Recognition of an HPr phosphocarrier protein by a nanobody

The surface that this nanobody covers on its target, an HPr family phosphocarrier protein from Bacillaceae, consists of two helical stretches and the loops beside them. Alanine, valine, isoleucine and methionine make a nonpolar patch there, while a histidine, several charged side chains and exposed backbone offer polar partners.

Target sequence: MMEQEITVTIKDGLHARPAADLVKKLGTVSSAVQLYSGQKEYNPKSIISLMSGTIKEGETIRVVVTGSDEEETMAWLNDFFAGKTL

Starting nanobody: QVQLVQSGGGLVQAGGSLRLSCAASVRLNNDIIVGWYRQAPGKQRELVADIGNDRRIKYADSGKGRFTISRDNAKNTVYLQMNRLKPEDTAVYYCHALSVLNVGDEAWGQGTQVTVSS

The predicted pose of the binder on its target:
Amino acid sequence: MMEQEITVTIKDGLHARPAADLVKKLGTVSSAVQLYSGQKEYNPKSIISLMSGTIKEGETIRVVVTGSDEEETMAWLNDFFAGKTL
Amino acid sequence: QVQLVQSGGGLVQAGGSLRLSCAASVRLNNDIIVGWYRQAPGKQRELVADIGNDRRIKYADSGKGRFTISRDNAKNTVYLQMNRLKPEDTAVYYCHALSVLNVGDEAWGQGTQVTVSS
Repeated sequence: MMEQEITVTIKDGLHARPAADLVKKLGTVSSAVQLYSGQKEYNPKSIISLMSGTIKEGETIRVVVTGSDEEETMAWLNDFFAGKTL
Repeated sequence: QVQLVQSGGGLVQAGGSLRLSCAASVRLNNDIIVGWYRQAPGKQRELVADIGNDRRIKYADSGKGRFTISRDNAKNTVYLQMNRLKPEDTAVYYCHALSVLNVGDEAWGQGTQVTVSS
């Protein structure tokens, strides 16, 4: 299990376009992933879950990754939330 | 597969108005998130506005108060009304549709140029 706080620097936050990219990517990894914005929990493998709230630009989120590819997955998530994979 | 066909756009003087239209090949319903994006030369494509699956509307700061997104589900069409246009609004505008049931059906319109002269 890996756990990190990541600051979201995606312009305009995690709106529909980057949310789709995130769901598509995480469909290819074996690790379980959970995102936390304060008390709100998101399943980033579900577009409905991601769109149930608003993850804003500049917000710090807690990211938990558990699985055989957790290191690669966490590294990609850091790049993604930095806006580098878009 | 969702297809999006855009119309509208063109050259307009600063202070003018334009309405962009985007017709979808499938029924627009609450399972389809729709939006408008734009890309100026040398810049990344950025959000202008979207209508979420919960019907919440989000506007980017650049067009807030001047731009209005709407959808007409009977016509399978999404609109962007742009008022008080500024030269910095010059860009290619793209409509976007995302199915919350199948993200693989994500679609983009072909793009339309909006040019605002001073």

All structures and binding effects described here are inferred by computation rather than observed. Residues are numbered sequentially along each chain, not by an antibody scheme.

At the start, binder Ile33 in CDR1 and Leu98, Val100 and Val103 in CDR3 cover the nonpolar patch, which includes target Ala16, Ile47, Ile48 and Met51. Framework residues meet target Lys11, Asp12, His15 and Arg17. Each design is made from the current lead, initially this nanobody, and compared with it.

Design 1. For binding to the target, Ile33Val, Arg56Lys and Val100Ile together are predicted to be harmful. In the current lead, Ile33 rests on target Ala16 and Met51, Val100 rests on target Ile47 and Ile48, and Arg56 in CDR2 grazes target Thr54. Each substitution keeps its chemical class, yet the variant cannot be placed reliably on the target, and none can be singled out as the cause.

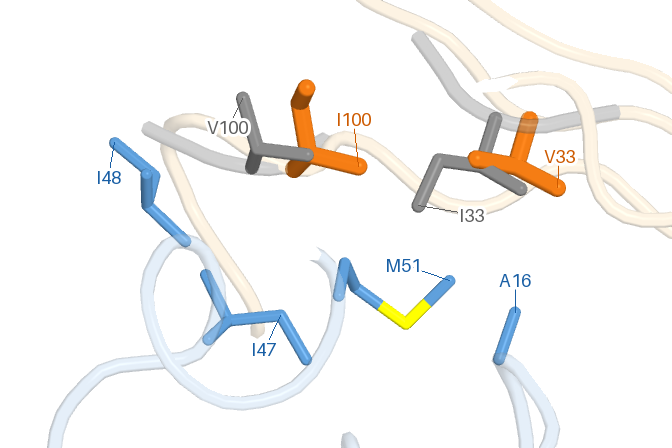
Val100Ile and Ile33Val beside target Ala16, Ile47, Ile48 and Met51, with old side chains gray, new ones orange and target residues blue. Dashes in these pictures mark polar contacts in a single prediction; the description keeps to bonds found in a majority of the models.

Design 2. With Asn29Phe and Val103Gly, the binder is expected to grip the target far worse. Asn29 in CDR1 has no lasting contact, whereas Val103 lies against target Val23, Lys24 and Ile47. Glycine removes that side chain and makes the loop more flexible. This is a plausible cause, although no dependable pose emerges and the phenylalanine may contribute.

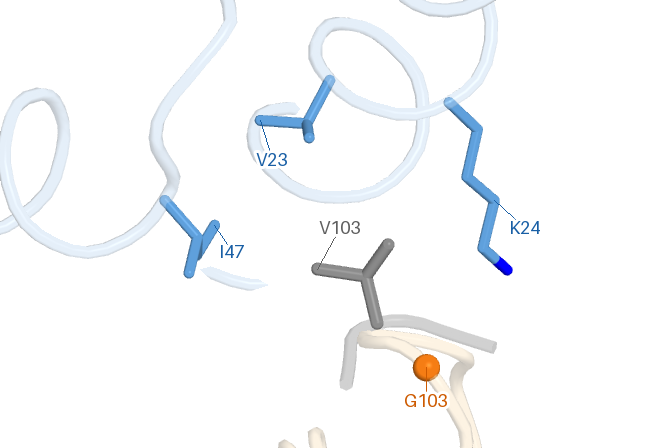
Val103Gly laid onto the earlier pose, with target Val23, Lys24 and Ile47.

Design 3. The modelled grip of the Asn53Trp, Val103Phe variant loosens. Asn53 in CDR2 only brushes target Met51, while Val103 already fits against three target residues. Two large aromatic groups may be hard to accommodate, but their placement is too uncertain to show this.

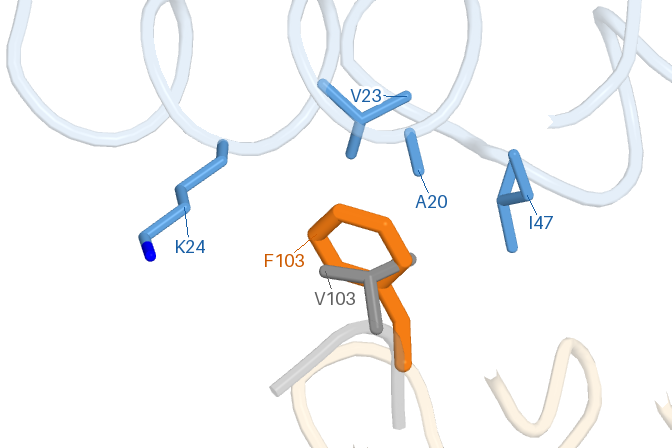
Val103Phe among target Ala20, Val23, Lys24 and Ile47.

Design 4. The change is Val100Glu, and its computed effect is a looser hold on the target. A carboxylate replaces a nonpolar side chain lying on target Ile47 and Ile48. A charge that sheds water generally needs well-placed polar partners in return. It may fail to find them in this particular binder, though there is no reliable pose to confirm that.

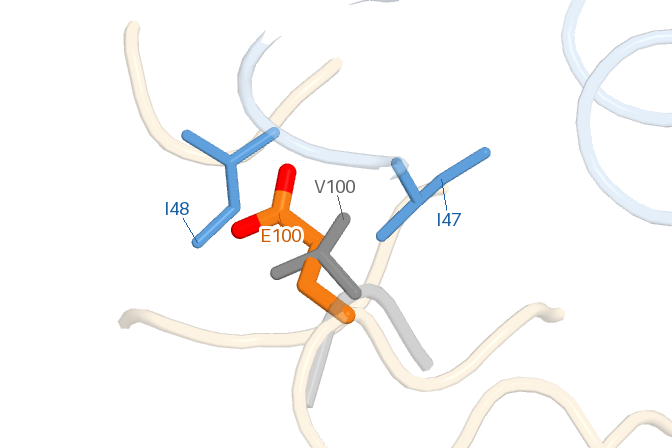
Val100Glu next to target Ile47 and Ile48.

Design 5. The predicted outcome of Ile33Leu, Asn53Asp and Gly104Leu is a less stable complex. Leucine alters the branching of a side chain that meets target Ala16 and Met51. The other two substitutions put a charge near target Met51 and, in CDR3, bulk near target Lys24. The new contacts are unresolved, so the cause remains open.

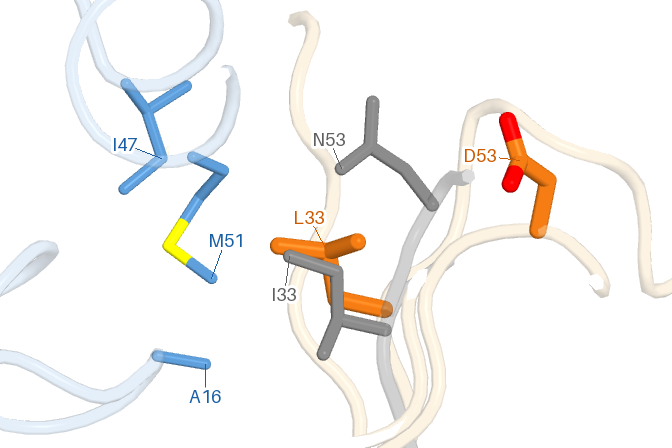
Ile33Leu and Asn53Asp with target Ala16, Ile47 and Met51.

Design 6. In short, Asp50Tyr with Gly104Pro is expected to bind much worse. Asp50 in CDR2 lightly touches target His15 and Ala16, as Gly104 does target Lys24. The tyrosine could crowd the interface, or the proline could distort CDR3, but no trustworthy pose distinguishes these possibilities.

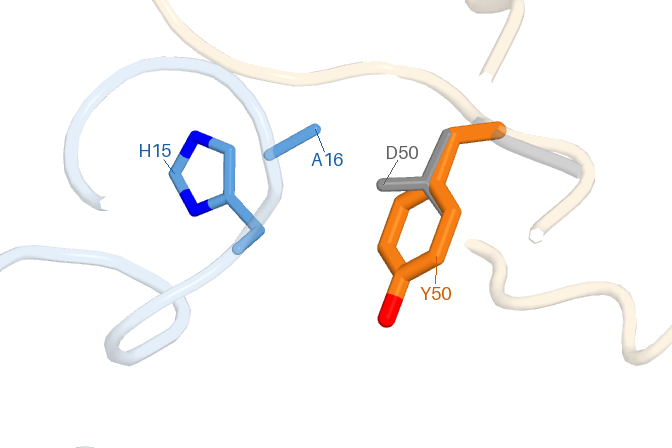
Asp50Tyr laid onto the earlier pose, with target His15 and Ala16.

Design 7. Ile33Leu and Asn53Gln are computed to harm binding. Both positions adjoin target Met51 in the current lead, and the variant has no well-defined placement. Ile33Leu also appears in design 5, which suggests that the shape of isoleucine matters, though neither design isolates it.

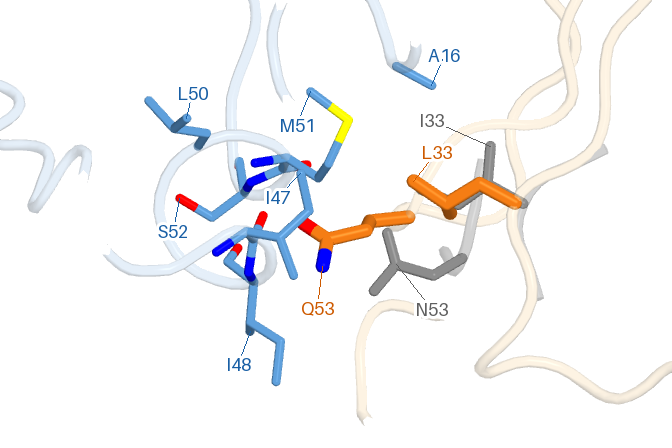
Ile33Leu and Asn53Gln laid onto the earlier pose, near target Ala16, Ile47, Ile48 and Met51.

Design 8. With Asp31Asn, the binder is predicted to grip the target about the same. This CDR1 position makes no persistent contact, whether charged or neutral. A hydrogen bond appears between the backbone of binder Val103 and target Lys24 without evident benefit, and the starting nanobody remains the current lead.

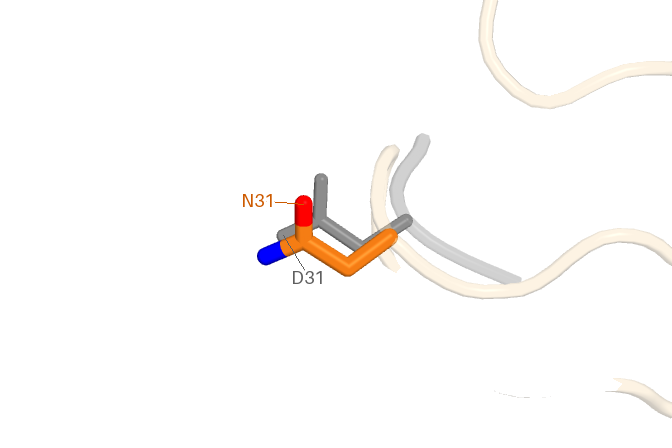
Asp31Asn, with no target residue close enough to be drawn.

Design 9. The modelled grip of the Asn102Asp variant neither tightens nor loosens. Although this CDR3 residue lies between the binder's contacting Val100 and Val103, neither its amide nor the new carboxylate steadily engages the target. The substitution is not kept.

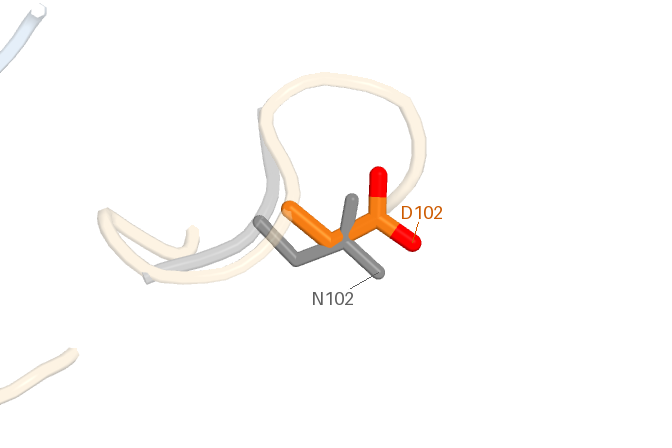
Asn102Asp, with no target residue near enough to appear.

Design 10. The changes are Gly52Leu and Lys58Val, both in CDR2, and the computed hold is tighter. Leu52 just reaches target Met51, where glycine had no steady contact. Val58 gives up the lysine's packing and backbone hydrogen bond at target Asp12 and settles against target His15. Elsewhere, binder Asp50 gains a hydrogen bond to the backbone of target Ala16, and binder Leu98 leaves target Ile47. Binder Glu106 loses both its salt bridge to target Lys24 and its proximity to the like-charged target Asp21. The gain may reflect this broad resettling, and neither substitution can be credited alone. Both are carried into the current lead.

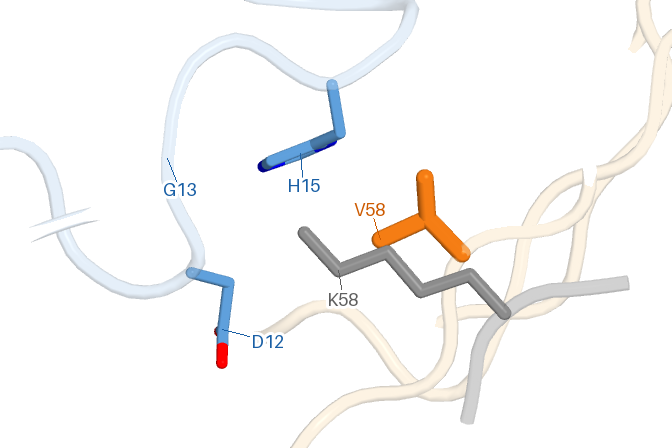
Lys58Val beside target Asp12, Gly13 and His15.

Design 11. Val100Glu, made on this new background, is predicted to stabilize the complex. Like valine, the glutamate lies on target Ile47 and Ile48, but it also hydrogen-bonds to their backbone and to target Ser46. Backbone NH groups at the start of a helix are natural partners for a carboxylate. Binder Tyr37 gains a bond to the backbone of target Arg17, binder Leu52 and Leu98 close onto target Met51 and Ile47 respectively, and binder Ile33 leaves target Ala16. The same substitution is unfavorable in design 4, so the CDR2 changes probably seat the binder where the glutamate can reach its partners. This design becomes the current lead.

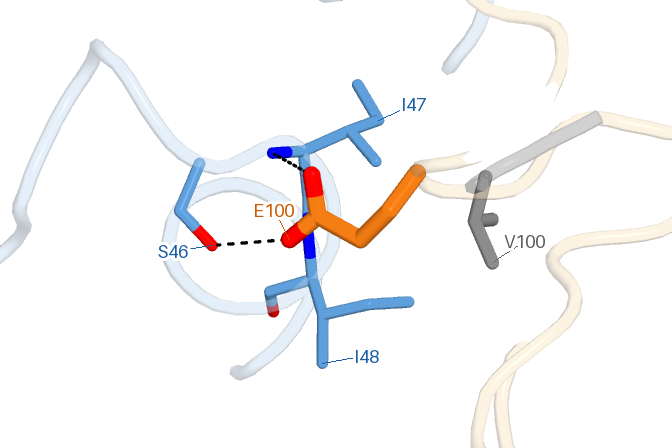
Val100Glu with target Ser46, Ile47 and Ile48.

Design 12. In brief, Asn30Asp with Arg56Tyr gives much worse predicted binding. In the current lead, Arg56 lies along target Met51 and Gly53 and hydrogen-bonds to the backbone of both. Tyrosine merely leans on target Ser52, while Asp30 in CDR1 gains a faint contact with target Ile48. Binder Tyr37 loses its bonds to target His15 and Arg17, and binder Leu52 shifts from target Met51 to Ile48. A new bond from binder Asp50 to target His15 apparently cannot compensate.

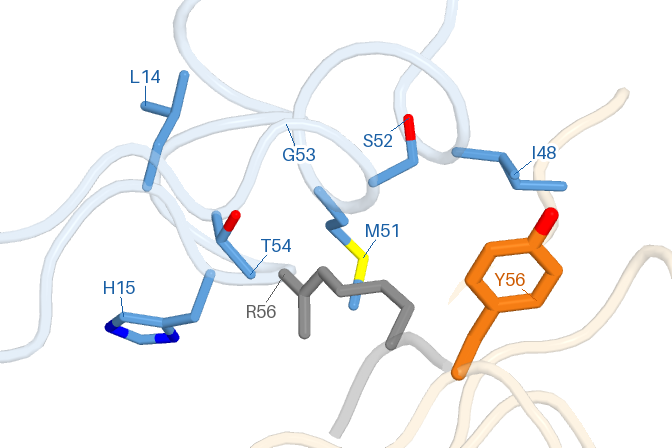
Arg56Tyr near target His15, Met51, Ser52, Gly53 and Thr54.

Design 13. For binding, Arg56Leu alone is computed to be very harmful. Leucine touches target Met51 and Ser52, but its side chain cannot donate hydrogen bonds to backbone carbonyls as arginine does. Binder Tyr37, Leu52 and Glu100 each lose a contact as well. Taken with design 12, this suggests that Arg56 helps position the whole binder through polar bonds that packing cannot replace.

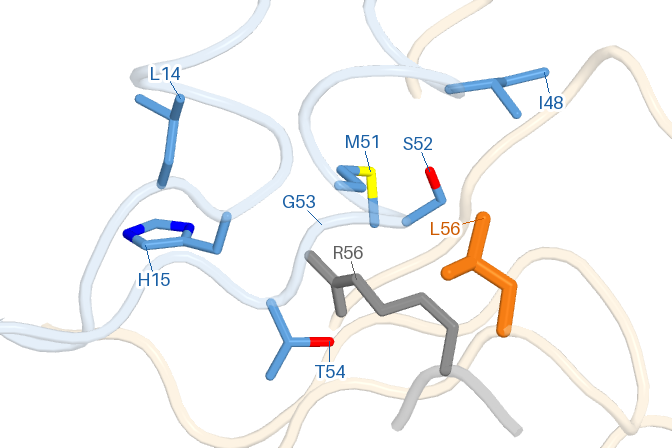
Arg56Leu near target His15, Met51, Ser52, Gly53 and Thr54.

Design 14. With Ile33Val, His96Lys and Glu106Ile, the binder is expected to grip far worse. Ile33 contacts target Met51 in the current lead. In CDR3, His96 contacts target Ala16, and Glu106 now forms salt bridges with target Arg17 and Lys24. Removing an acid and adding a base near these positive residues could be costly, but the variant has no reliable pose and the three effects cannot be separated.

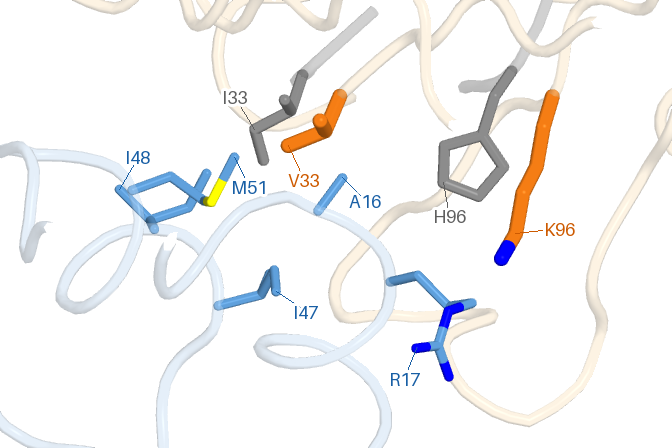
Ile33Val and His96Lys with target Ala16, Arg17, Ile47, Ile48 and Met51.

Design 15. The modelled grip of the Leu52Pro variant loosens sharply. Proline still contacts target Met51, so the local contact does not explain the result. Farther away, hydrogen bonds vanish between binder Tyr37 and target His15 and between binder Glu100 and target Ser46. Proline's constrained backbone may reshape CDR2 and shift the binder on its site.

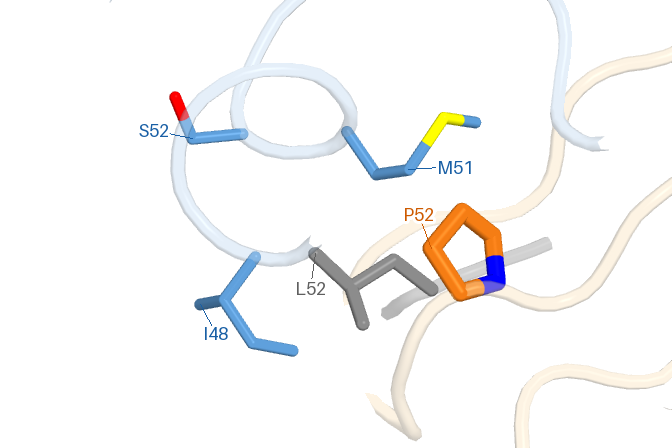
Leu52Pro beside target Ile48, Met51 and Ser52.

Design 16. The changes are Val58Tyr and Val103Gly, and the predicted hold is much looser. Tyrosine makes fuller contact with target Thr54 than valine does, and binder Ile33 regains target Ala16. However, Val103 nests among target Ala20, Val23, Lys24 and Ile47, whereas glycine only skims target Val23 and Lys24. As in design 2, loss of this valine is the likelier cause, though it is not tested alone.

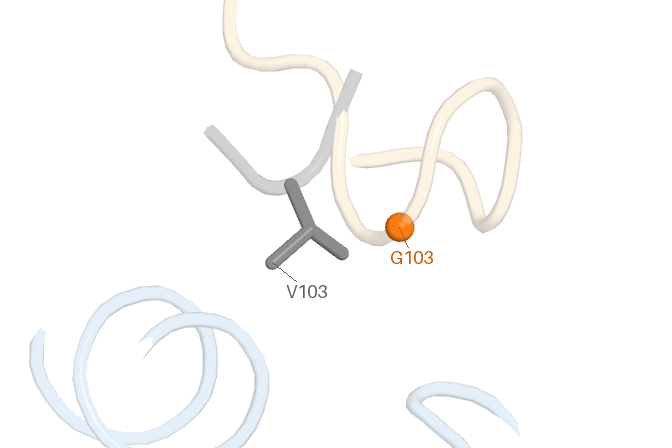
Val103Gly, with the old binder laid onto the new pose and no target residue close enough to be drawn.

Design 17. The computed outcome of Ile33Met, Glu100Arg and Gly104Asp is a strongly destabilized complex. Methionine extends the contact at target Met51 to target Ala16 and Ile47, and Asp104, like glycine, hardly reaches target Lys24. Arg100 loses all the glutamate's hydrogen bonds and only grazes target Ile47, while binder Tyr37, Leu98 and Glu106 also shed contacts. The charge reversal is the main suspect among the three, since arginine cannot accept bonds from backbone NH groups.

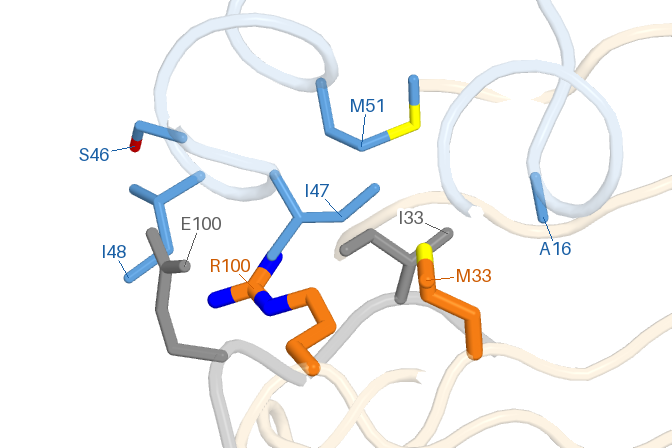
Ile33Met and Glu100Arg with target Ala16, Ser46, Ile47, Ile48 and Met51.

Design 18. Put briefly, Asp54Glu, Val58Arg and Gly104Glu are expected to bring better binding. Where valine scarcely meets target Thr54, Arg58 lies against target His15 and Thr54 and hydrogen-bonds to the backbone of target Asp12, Leu14 and Ile55. Glu54 in CDR2 still has no steady contact, and Glu104 only brushes target Lys24. Binder Arg56 trades its bonds to target Met51 and Gly53 for one to the backbone of target Ser52, and approaches the like-charged target Lys40. The reach of Arg58 across two loops is the most plausible source of the gain, although it is not isolated. All three substitutions are kept.

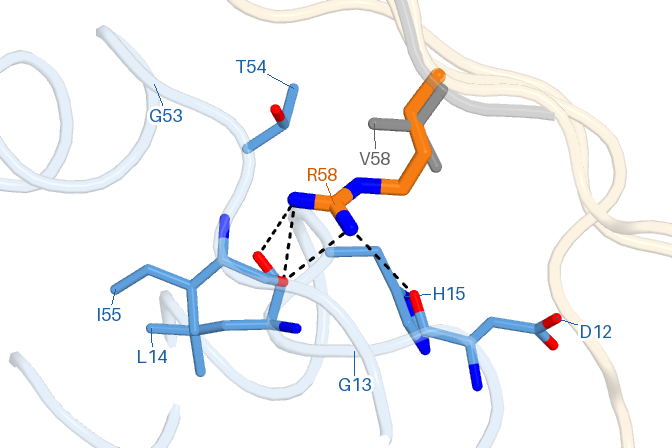
Val58Arg among target Asp12, Leu14, His15, Thr54 and Ile55.

Design 18 is the best overall, with a confidently modelled interface and far better predicted binding than the starting nanobody. It differs from the start by Gly52Leu, Asp54Glu, Lys58Arg, Val100Glu and Gly104Glu.

Final sequence: QVQLVQSGGGLVQAGGSLRLSCAASVRLNNDIIVGWYRQAPGKQRELVADILNERRIRYADSGKGRFTISRDNAKNTVYLQMNRLKPEDTAVYYCHALSELNVEDEAWGQGTQVTVSS

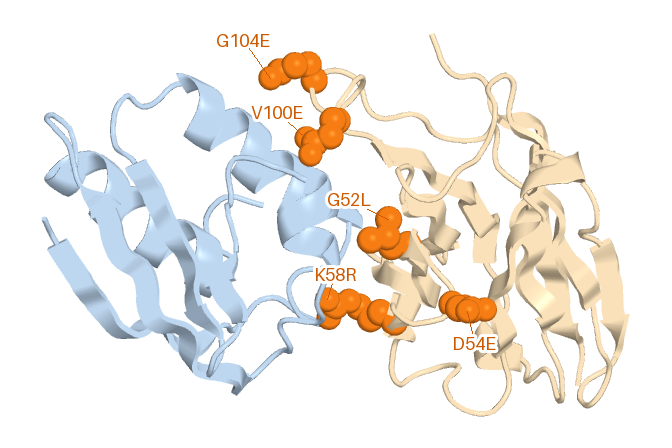
The whole final complex, with the target pale blue, the binder pale orange and side chains that differ from the start as orange spheres.

The predictions favor a binder that covers the target's nonpolar patch with aliphatic side chains and bonds to the exposed backbone around it. Binder Ile33, Leu52, Leu98 and Val103 supply the cover. Arginines at binder positions 56 and 58 donate hydrogen bonds to target carbonyls, and glutamate at 100 accepts them around target Ser46, Ile47 and Ile48, a benefit seen only after CDR2 has changed. Binder Tyr37 and Asp50 add bonds along target His15 to Arg17, while binder Glu46 and Glu106 pair with target Lys11 and Lys24.

The predictions most directly disfavor leucine at binder position 56 and proline at 52. Combined substitutions also argue, less conclusively, against tyrosine at 56, glycine at 103, arginine at 100, loss of the acid at 106 and replacement of Ile33. Changing the charge at binder positions 31 and 102, which lack steady contacts, brings no predicted advantage.